UPF0298 protein FRX51_05115 belongs to a protein family that is still uncharacterised. The binder is a nanobody. Residues in both chains are numbered sequentially, not by an antibody scheme.

Target sequence: MFERQKRLGLLVYLYYNRDAKKLSQYGDKIYHSKKMRYLLLYVNAEGAEQILAEISQLNYVKTVLPSYFTDINQEFVGNLQE

Starting nanobody sequence: QVQLQESGGGLVQPGGSLRLSCAASGDVSSILYTGWYRQSPGKQRELVATIFKSGTAQHVYSVKGRFTISRENAKNAWYLQMNSLKPEDTGVYYCHAVFNDLTDSWGQGTQVTVSS

Predicted complex (target, then binder):
């Protein structure tokens, strides 16, 4: 019997694309839109508020918002590989 | 089964203010975070703001400084204070709640119209 890990997406909007690398410590990088200057991270839903609060205090982050993906926990919608 | 009911929409002139309210029936202790979405004609529904149970709040950049999400735990209610309204803010505003088990609920929507 396997319990699926619930994960929450965080949309992290940046002033500069070069700062996206600094966010890898917080979660799994799913997609980086260089045009729109945001990074999509997946984090465990447990603890997501604390991670969001930490990211929101970073001086290179414009804003961070939750993004909800319960129906796709088996597959990723984005691809960060070049 | 949590039900959400919005109120406070209406017609307002550019530069005006409105306060939207969302009342929850049921056990709000299971709510992880709540938010407001909006949908303008011809556009997809978009997130406006979110607030976690502890009060951690975030807004989309286009409304920062004009809109403020808040919550009143004693009343099981959340609010969106909208100041300096622009015609581009016109749309149907939906209250949204996400629960600890990552299920969710939506309100029915309230119309906000910003026009001369």
């Amino acid at each position: 019997m396997f319990e699926r890990q619930k994960r929450l997406g965080l949309l992290v909007y940046l002033y500069y694309n070069r700062d996206a690398k600094k966010l890898s410590q917080y979660g799994d990088k799913i997609y980086h839109s260089k045009k729109m200057r945001y990074l999509l991270l997946y984090v465990n839903a447990e603890g997501a508020e604390q991670i969001l609060a930490e990211i929101s205090q970073l001086n290179y982050v414009k804003t961070v918002l939750p993004s909800y993906f319960t129906d796709i926990n088996q597959e990723f919608v984005g691809n960060l590989q070049e | 089964q949590v039900q959400l009911q919005e109120s406070g929409g209406g017609l307002v002139q550019p530069g005006g203010s409105l306060r939207l309210s969302c009342a929850a029936s049921g056990d709000v202790s299971s709510i992880l975070y709540t938010g407001w979405y909006r949908q303008s004609p011809g556009k997809q529904r978009e997130l406006v703001a979110t607030i976690f149970k502890s009060g951690t709040a975030q807004h989309v950049y286009s409304v920062k400084g004009r809109f403020t999400i808040s919550r009143e735990n004693a009343k099981n209610a959340w609010y969106l204070q909208m100041n300096s309204l622009k015609p581009e803010d016109t749309g149907v505003y939906y209250c949204h709640a996400v629960f600890n088990d990552l299920t969710d609920s939506w309100g029915q929507g309230t119309q906000v119209t910003v026009s001369s």

The site combines a helix, offering Glu49 and Leu52, with strand residues Leu8, Thr63, Val64, Leu65 and Pro66 and loop residues Lys6, Ala45, Tyr68 and Thr70. It is largely nonpolar, with charge at Glu49, Lys6 and Lys62. In the starting model, CDR2 covers the helix and nearby strand, Tyr33 of CDR1 reaches Leu8 and Pro66, and CDR3 lies over the loops. All structures and binding effects described here are computed, not measured, and whether any of these nanobodies really binds is unknown.

## Mutant 1: Ser54Arg/Leu102Trp

Does Ser54Arg/Leu102Trp weaken or strengthen the binder's grip on the target?

Prediction: Neither; the grip is essentially unchanged, and the template stays. In CDR2, Ser54 hydrogen-bonds to target Glu49, and Arg54 adds a salt bridge to it. In CDR3, Trp102 keeps Leu102's contacts with Lys6 and Ala45, gaining Leu8 but losing Thr70. The contacts don't show why the new salt bridge brings no net gain.

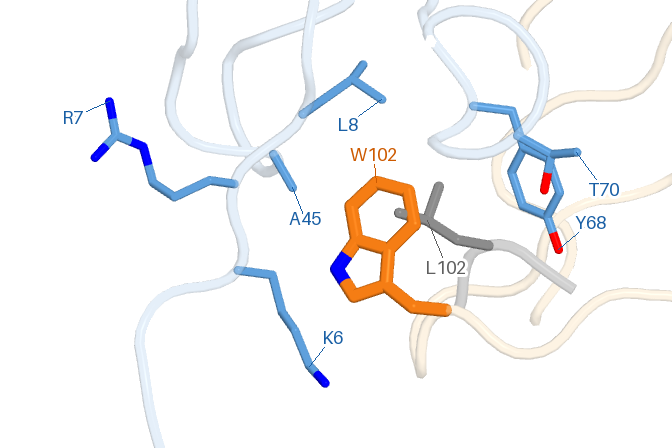
Leu102Trp near target residues Lys6, Leu8, Ala45 and Thr70, with the old side chain in gray, the new one in orange and the target in blue. In every panel, a dashed line is a polar contact in that particular model; only those that persist from model to model count as bonds in the text.

## Mutant 2: Asp104Tyr

True or false: Asp104Tyr makes the nanobody a weaker binder of the target.

Prediction: False; its binding barely shifts, so the template stays. Asp104, in CDR3, lies against target Tyr68, and so does Tyr104. Elsewhere, Gln58 loses its hydrogen bond to Thr63 and Lys64 its bond to the backbone of Lys62. A larger aromatic surface beside Tyr68 may offset those losses.

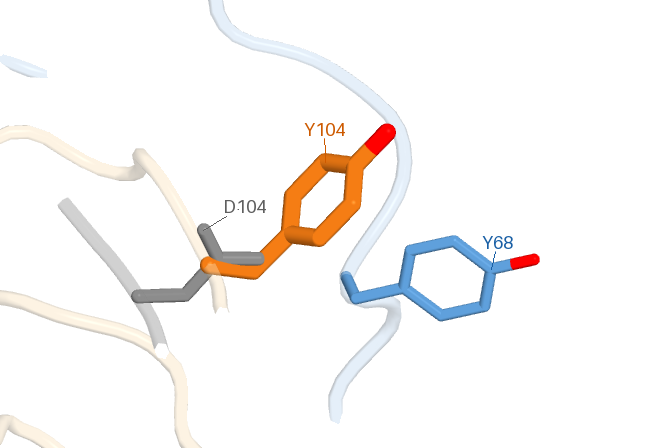
Asp104Tyr beside target Tyr68.

## Mutant 3: Phe52Gly/Leu102Ile

What binding outcome is expected of Phe52Gly/Leu102Ile, relative to the template?

Prediction: Likely much impaired; the template stays. Phe52, in CDR2, covers target Glu49 and Leu52, while Leu102 touches Lys6, Ala45 and Thr70. The mutant's placement is too uncertain to read new contacts. Glycine has no side chain to replace the phenylalanine ring, a plausible reason for the drop, though the pair was not separated.

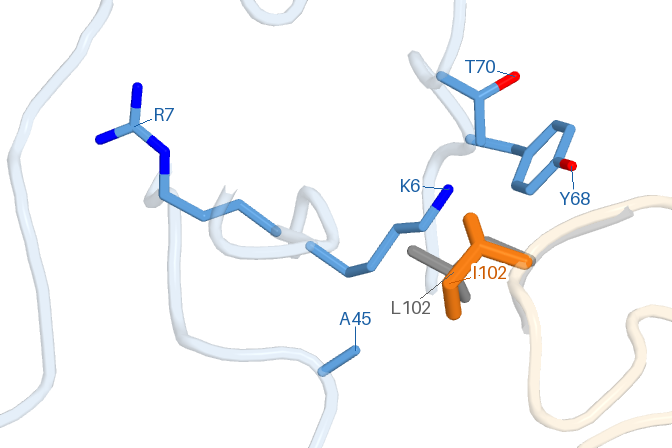
Leu102Ile laid onto the earlier design's pose, near target residues Lys6, Ala45 and Thr70.

## Mutant 4: Ser54Thr/Leu102Arg

Does Ser54Thr/Leu102Arg weaken or strengthen the grip on the target?

Prediction: It weakens it, and the template is kept. Thr54 keeps the hydrogen bond to Glu49 and also rests against it. Arg102 leaves Lys6, Ala45 and Thr70 for Arg7 and Leu8, with a side-chain hydrogen bond to the backbone of Arg7. Placing a positive charge near the target's own Lys6 and Arg7 may be unfavorable, but the two substitutions came together.

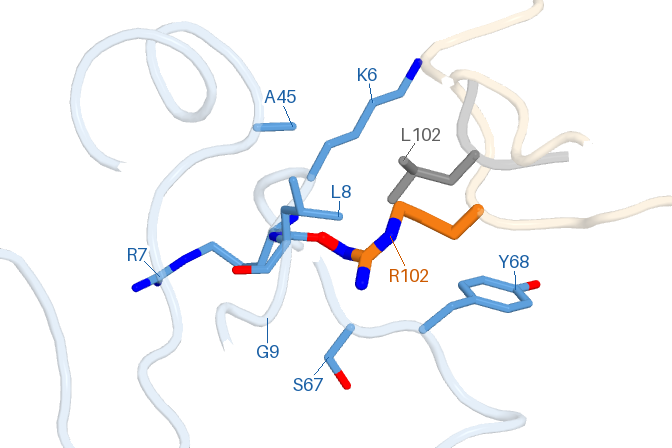
Leu102Arg near target residues Lys6, Arg7 and Leu8.

## Mutant 5: Ser54Ala/Leu102Met

True or false: Ser54Ala/Leu102Met makes the nanobody a weaker binder.

Prediction: False; it becomes a stronger binder, and both substitutions pass into the new template. Ala54 gives up the serine hydroxyl, yet its backbone hydrogen-bonds to Glu49, as do the backbones of Gly55 and Thr56. Met102 lies against Lys6 and Leu8, and Phe52 now reaches Leu8 too. A flexible, nonpolar methionine plausibly suits Leu8, but the gain cannot be assigned to either change.

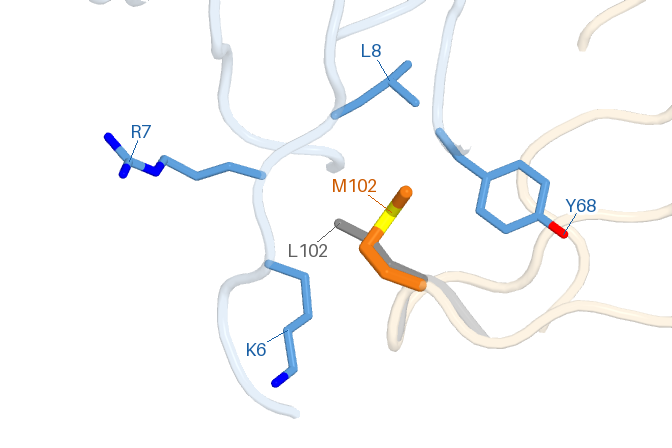
Leu102Met near target residues Lys6 and Leu8, with the old binder laid onto the new pose.

## Mutant 6: Ala54His/Met102Glu

What outcome is expected of Ala54His/Met102Glu, relative to the new template?

Prediction: Likely impaired; the template is unchanged. His54 keeps the backbone hydrogen bond to Glu49 and adds a side-chain one. Glu102 fares less well: where Met102 rested on Lys6 and Leu8, it only grazes Lys6 and Arg7. Glutamate cannot replace methionine's nonpolar contact with Leu8, which may outweigh its opposite charge to Lys6. The pair leaves blame unassigned.

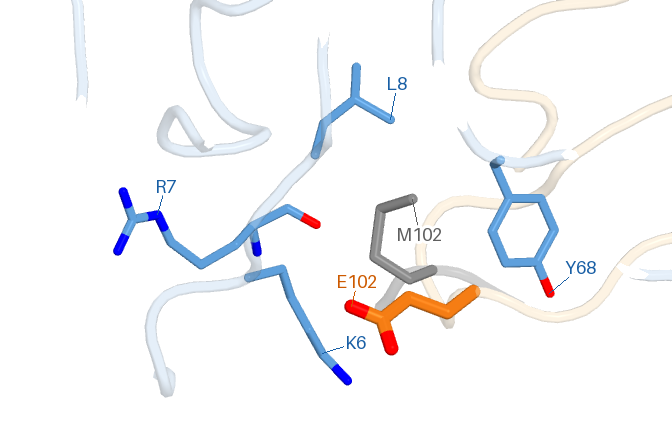
Met102Glu near target residues Lys6, Arg7 and Leu8.

## Mutant 7: Gly55Tyr/Asp104Tyr

Does Gly55Tyr/Asp104Tyr weaken or strengthen the grip?

Prediction: It weakens it greatly, so the template stays. Gly55, in CDR2, makes a backbone hydrogen bond to Glu49, and Asp104 contacts Tyr68. The model gives no dependable placement for either tyrosine. Asp104Tyr alone was nearly neutral in the starting design, so suspicion falls on Gly55Tyr, perhaps because a bulky side chain crowds the tight contact with Glu49.

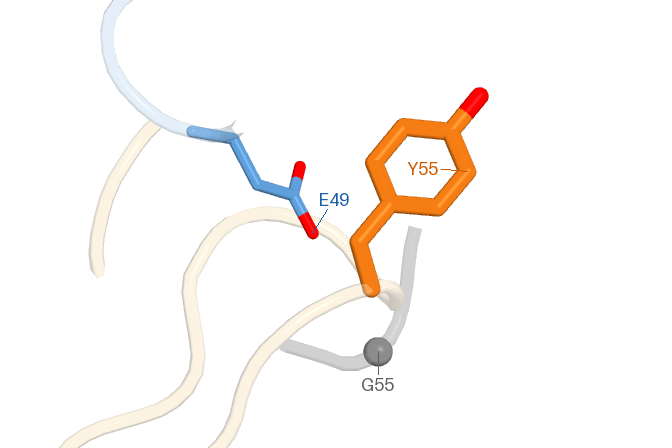
Gly55Tyr laid onto the earlier design's pose, beside target Glu49.

## Mutant 8: His59Phe

True or false: His59Phe makes the nanobody a weaker binder.

Prediction: False; it becomes a stronger binder, and Phe59 joins the template. In the previous template, His59 at the end of CDR2 has no lasting contact with the target. Phe59 makes a backbone hydrogen bond to Thr63, Gln58 gains hydrogen bonds to Ser56 and Thr63, and Leu47 reaches Pro66. A less polar ring may suit this largely nonpolar strand better.

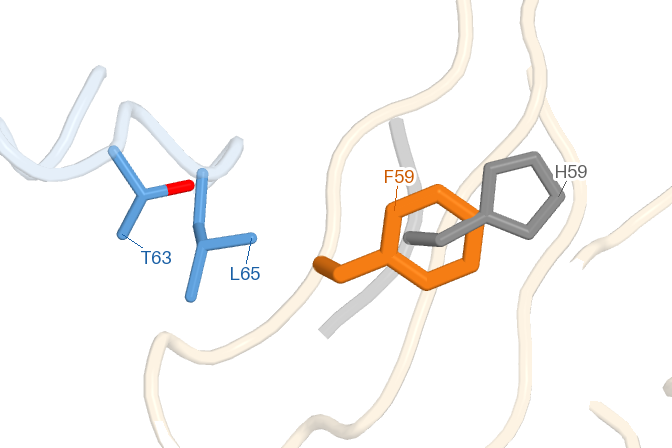
His59Phe near target residues Thr63 and Leu65.

## Mutant 9: Tyr33Leu

What outcome is expected of Tyr33Leu, relative to the template?

Prediction: Likely much impaired; the template stays. Tyr33, in CDR1, lies against Leu8 and Pro66, and Leu33 touches the same two residues. Phe52 loses Pro66, while Val98 gains Tyr68. Leucine offers less surface and no aromatic ring, which may matter beside proline, but the contacts alone do not account for so large a drop.

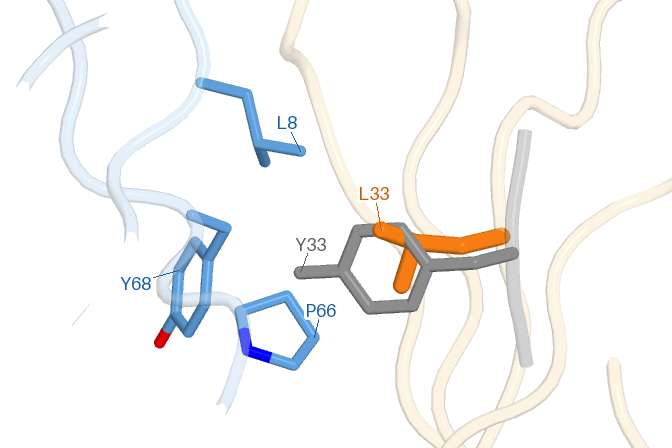
Tyr33Leu near target residues Leu8 and Pro66.

## Mutant 10: Tyr33Ile/Thr50Tyr

Does Tyr33Ile/Thr50Tyr weaken or strengthen the grip?

Prediction: It weakens it greatly, and the template is retained. Tyr33 and Thr50, in CDR1 and CDR2, both contact Pro66 in the template, but neither replacement can be placed reliably. Isoleucine, like the leucine tried before it, lacks tyrosine's ring, which may contribute. The effect of Thr50Tyr cannot be separated.

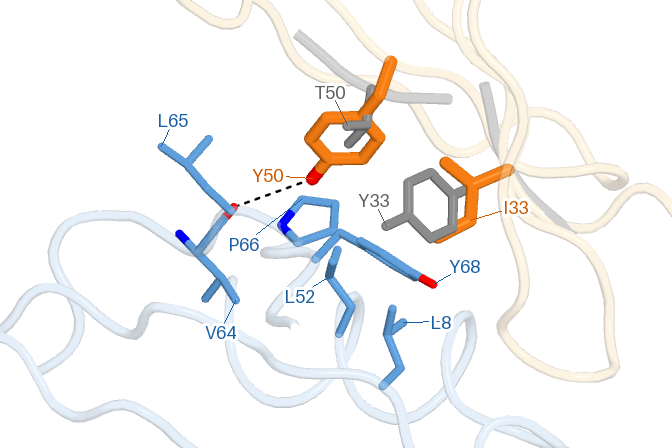
Tyr33Ile and Thr50Tyr near target residues Leu8 and Pro66.

## Mutant 11: Phe52Trp/Asp104His

True or false: Phe52Trp/Asp104His makes the nanobody a weaker binder.

Prediction: False; it becomes a stronger binder, and both substitutions enter the template. Trp52 keeps Phe52's contacts with Leu8, Glu49, Leu52 and Pro66 and adds Ala48. His104 trades Asp104's contact with Tyr68 for a glancing one with Thr70. Tyr61 also gains a hydrogen bond to Tyr15. Tryptophan's broader aromatic surface is a plausible source of the gain, though the pair was not split.

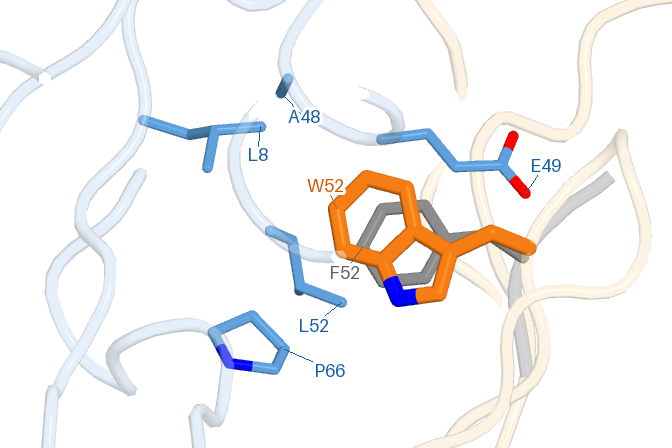
Phe52Trp near target residues Leu8, Ala48, Glu49, Leu52 and Pro66.

## Mutant 12: Gln58Phe

What outcome is expected of Gln58Phe, relative to the template?

Prediction: Likely much impaired; the template stays. Gln58, in CDR2, touches Leu52 and Val64 and hydrogen-bonds to Ser56, Thr63 and the backbone of Val64. Phe58 keeps the nonpolar contacts and adds Ala53 and Ser56, but every one of those hydrogen bonds goes. A phenylalanine side chain cannot form them, the likeliest reason for the loss.

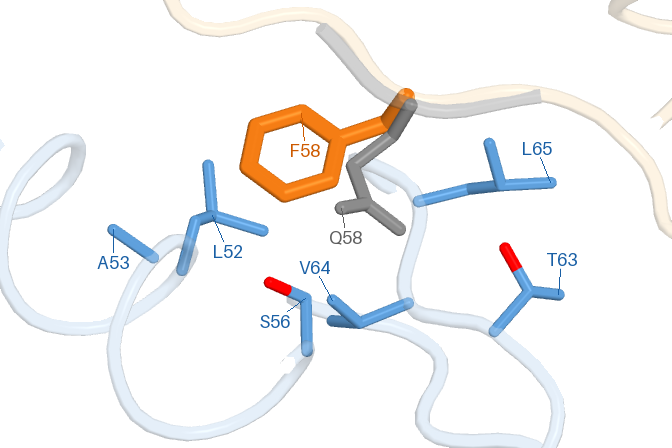
Gln58Phe near target residues Leu52, Ala53, Ser56, Thr63 and Val64.

## Mutant 13: Ala54Val/Thr56Asp

Does Ala54Val/Thr56Asp weaken or strengthen the grip?

Prediction: It weakens it greatly; the template is unchanged. Ala54 and Thr56 both hydrogen-bond to Glu49 through their backbones, and Thr56 adds a side-chain bond and contact with Ala53. The mutant has no reliable modelled placement. Asp56 would bring negative charge toward negative Glu49, a likely problem, but Ala54Val may contribute.

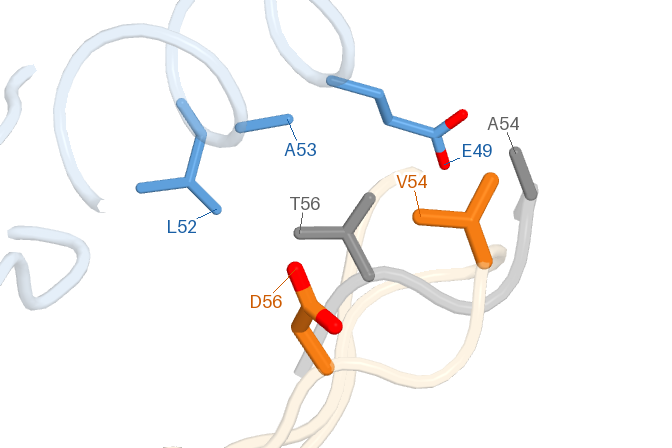
Ala54Val and Thr56Asp near target residues Glu49 and Ala53.

## Mutant 14: Gln58Phe/Phe59His

True or false: Gln58Phe/Phe59His makes the nanobody a weaker binder.

Prediction: True; it becomes much weaker, and the template stays. Phe58 retains Leu52 and touches Ser56 but loses Val64 and all of Gln58's hydrogen bonds. His59 loses the backbone bond to Thr63, leaving only a marginal contact. Losing glutamine's polar side chain probably matters, since Gln58Phe alone was also strongly unfavorable.

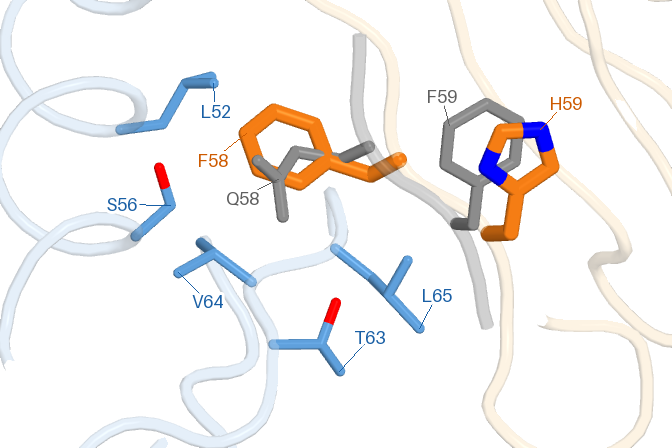
Gln58Phe and Phe59His near target residues Leu52, Ser56, Thr63 and Val64.

## Mutant 15: Phe59His/His104Glu

What outcome is expected of Phe59His/His104Glu, relative to the template?

Prediction: Likely much impaired; the template stays. His59 keeps the backbone hydrogen bond to Thr63, while Glu104 loses His104's slight contact with Thr70. Nearby, Leu47 loses Pro66 and Gln58 loses its contacts with Val64. Histidine's greater polarity may suit this spot less than phenylalanine, but the share of each substitution is unknown.

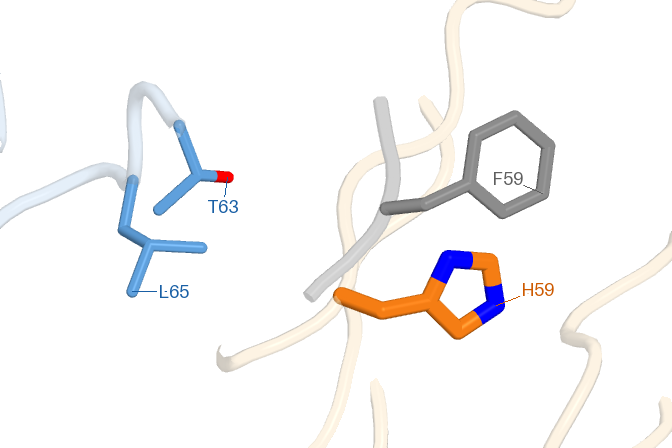
Phe59His, from the mutant that also carries His104Glu, near target residues Thr63 and Leu65.

## Mutant 16: Ala54Ser/Phe59His

Does Ala54Ser/Phe59His weaken or strengthen the grip?

Prediction: It weakens it greatly, leaving the template in place. Ser54 replaces Ala54's backbone hydrogen bond to Glu49 with a side-chain one, and His59 keeps its backbone bond to Thr63. Leu47 and Trp52 both lose Pro66, and Lys53 loses its backbone bond to Glu49. The loss of nonpolar contact may explain part of the drop, without showing which substitution is responsible.

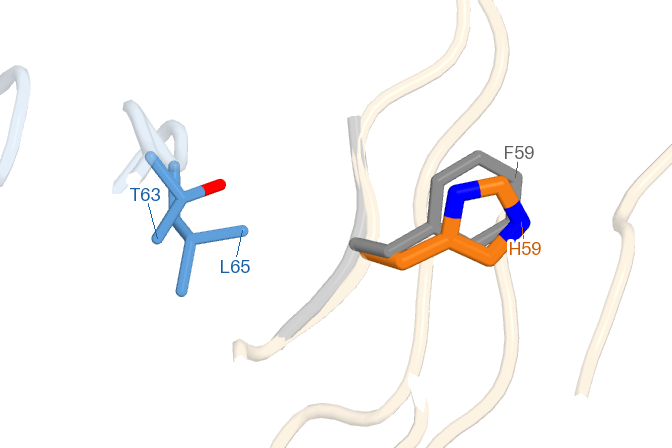
Phe59His, from the mutant that also carries Ala54Ser, near target residues Thr63 and Leu65.

## Mutant 17: Lys53Tyr/Thr56Val

True or false: Lys53Tyr/Thr56Val makes the nanobody a weaker binder.

Prediction: True; it becomes weaker, and the template stands. Lys53 makes a backbone hydrogen bond to Glu49, whereas Tyr53 has only a faint contact there. Val56 keeps the backbone bond to Glu49 and the contacts with Glu49 and Ala53, but not the side-chain hydrogen bond. Valine has no hydroxyl to form one, a plausible part of the loss.

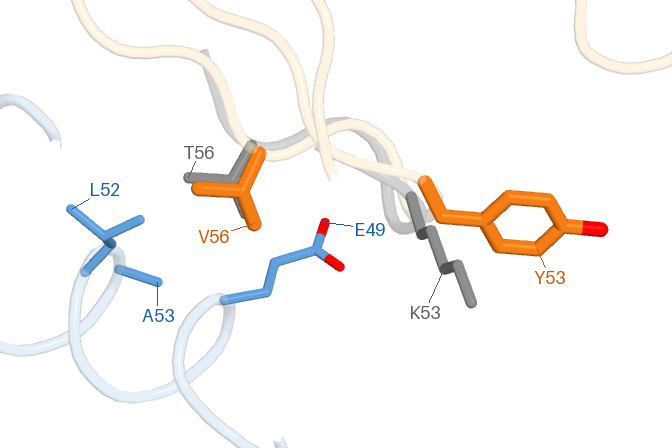
Lys53Tyr and Thr56Val near target residues Glu49 and Ala53.

## The best design

The template after mutant 11 remains the best of the series, predicted to bind far better than the start. It carries Phe52Trp, Ser54Ala, His59Phe, Leu102Met and Asp104His.

Final nanobody sequence: QVQLQESGGGLVQPGGSLRLSCAASGDVSSILYTGWYRQSPGKQRELVATIWKAGTAQFVYSVKGRFTISRENAKNAWYLQMNSLKPEDTGVYYCHAVFNDMTHSWGQGTQVTVSS

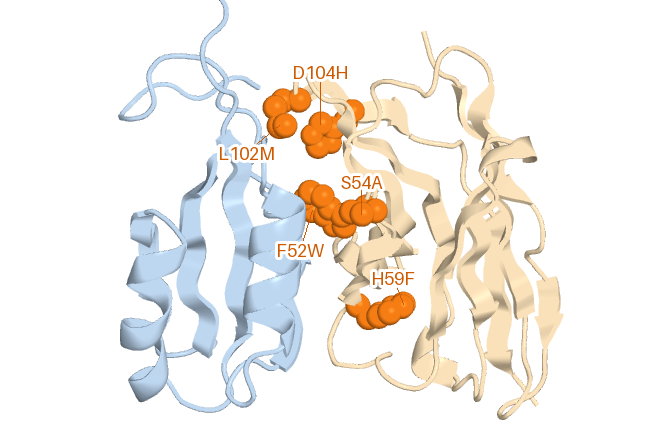
The whole final complex, with the target in pale blue, the nanobody in pale orange and the side chains that differ from the start as orange spheres.

## What this target wants from a binder

The predictions favor a CDR2 that does most of the work. Position 52 wants a large aromatic side chain over Leu8, Leu52 and Pro66: tryptophan came with a gain and glycine with a steep loss, though each had a partner. Position 33 also favors an aromatic residue, since leucine alone was costly.

Around Glu49, the predictions favor a close run of backbone hydrogen bonds from positions 53 to 56. Small alanine at 54 and glycine at 55 appear to suit it, and threonine at 56 adds a side-chain bond. Bulk at 55 and negative charge at 56 look risky, though neither was tested alone. Even a salt bridge from Arg54 came with no net gain.

Along the strand, position 58 needs a polar side chain that can hydrogen-bond, as glutamine does; phenylalanine fails there even alone. Next door, position 59 prefers phenylalanine to histidine, the clearest single gain.

In CDR3, position 102 seems to favor flexible, nonpolar methionine near Lys6 and Leu8. Arginine, glutamate and isoleucine all appeared in weaker mutants, always with a partner. Position 104 makes little contact in the best design, and its preference remains unsettled.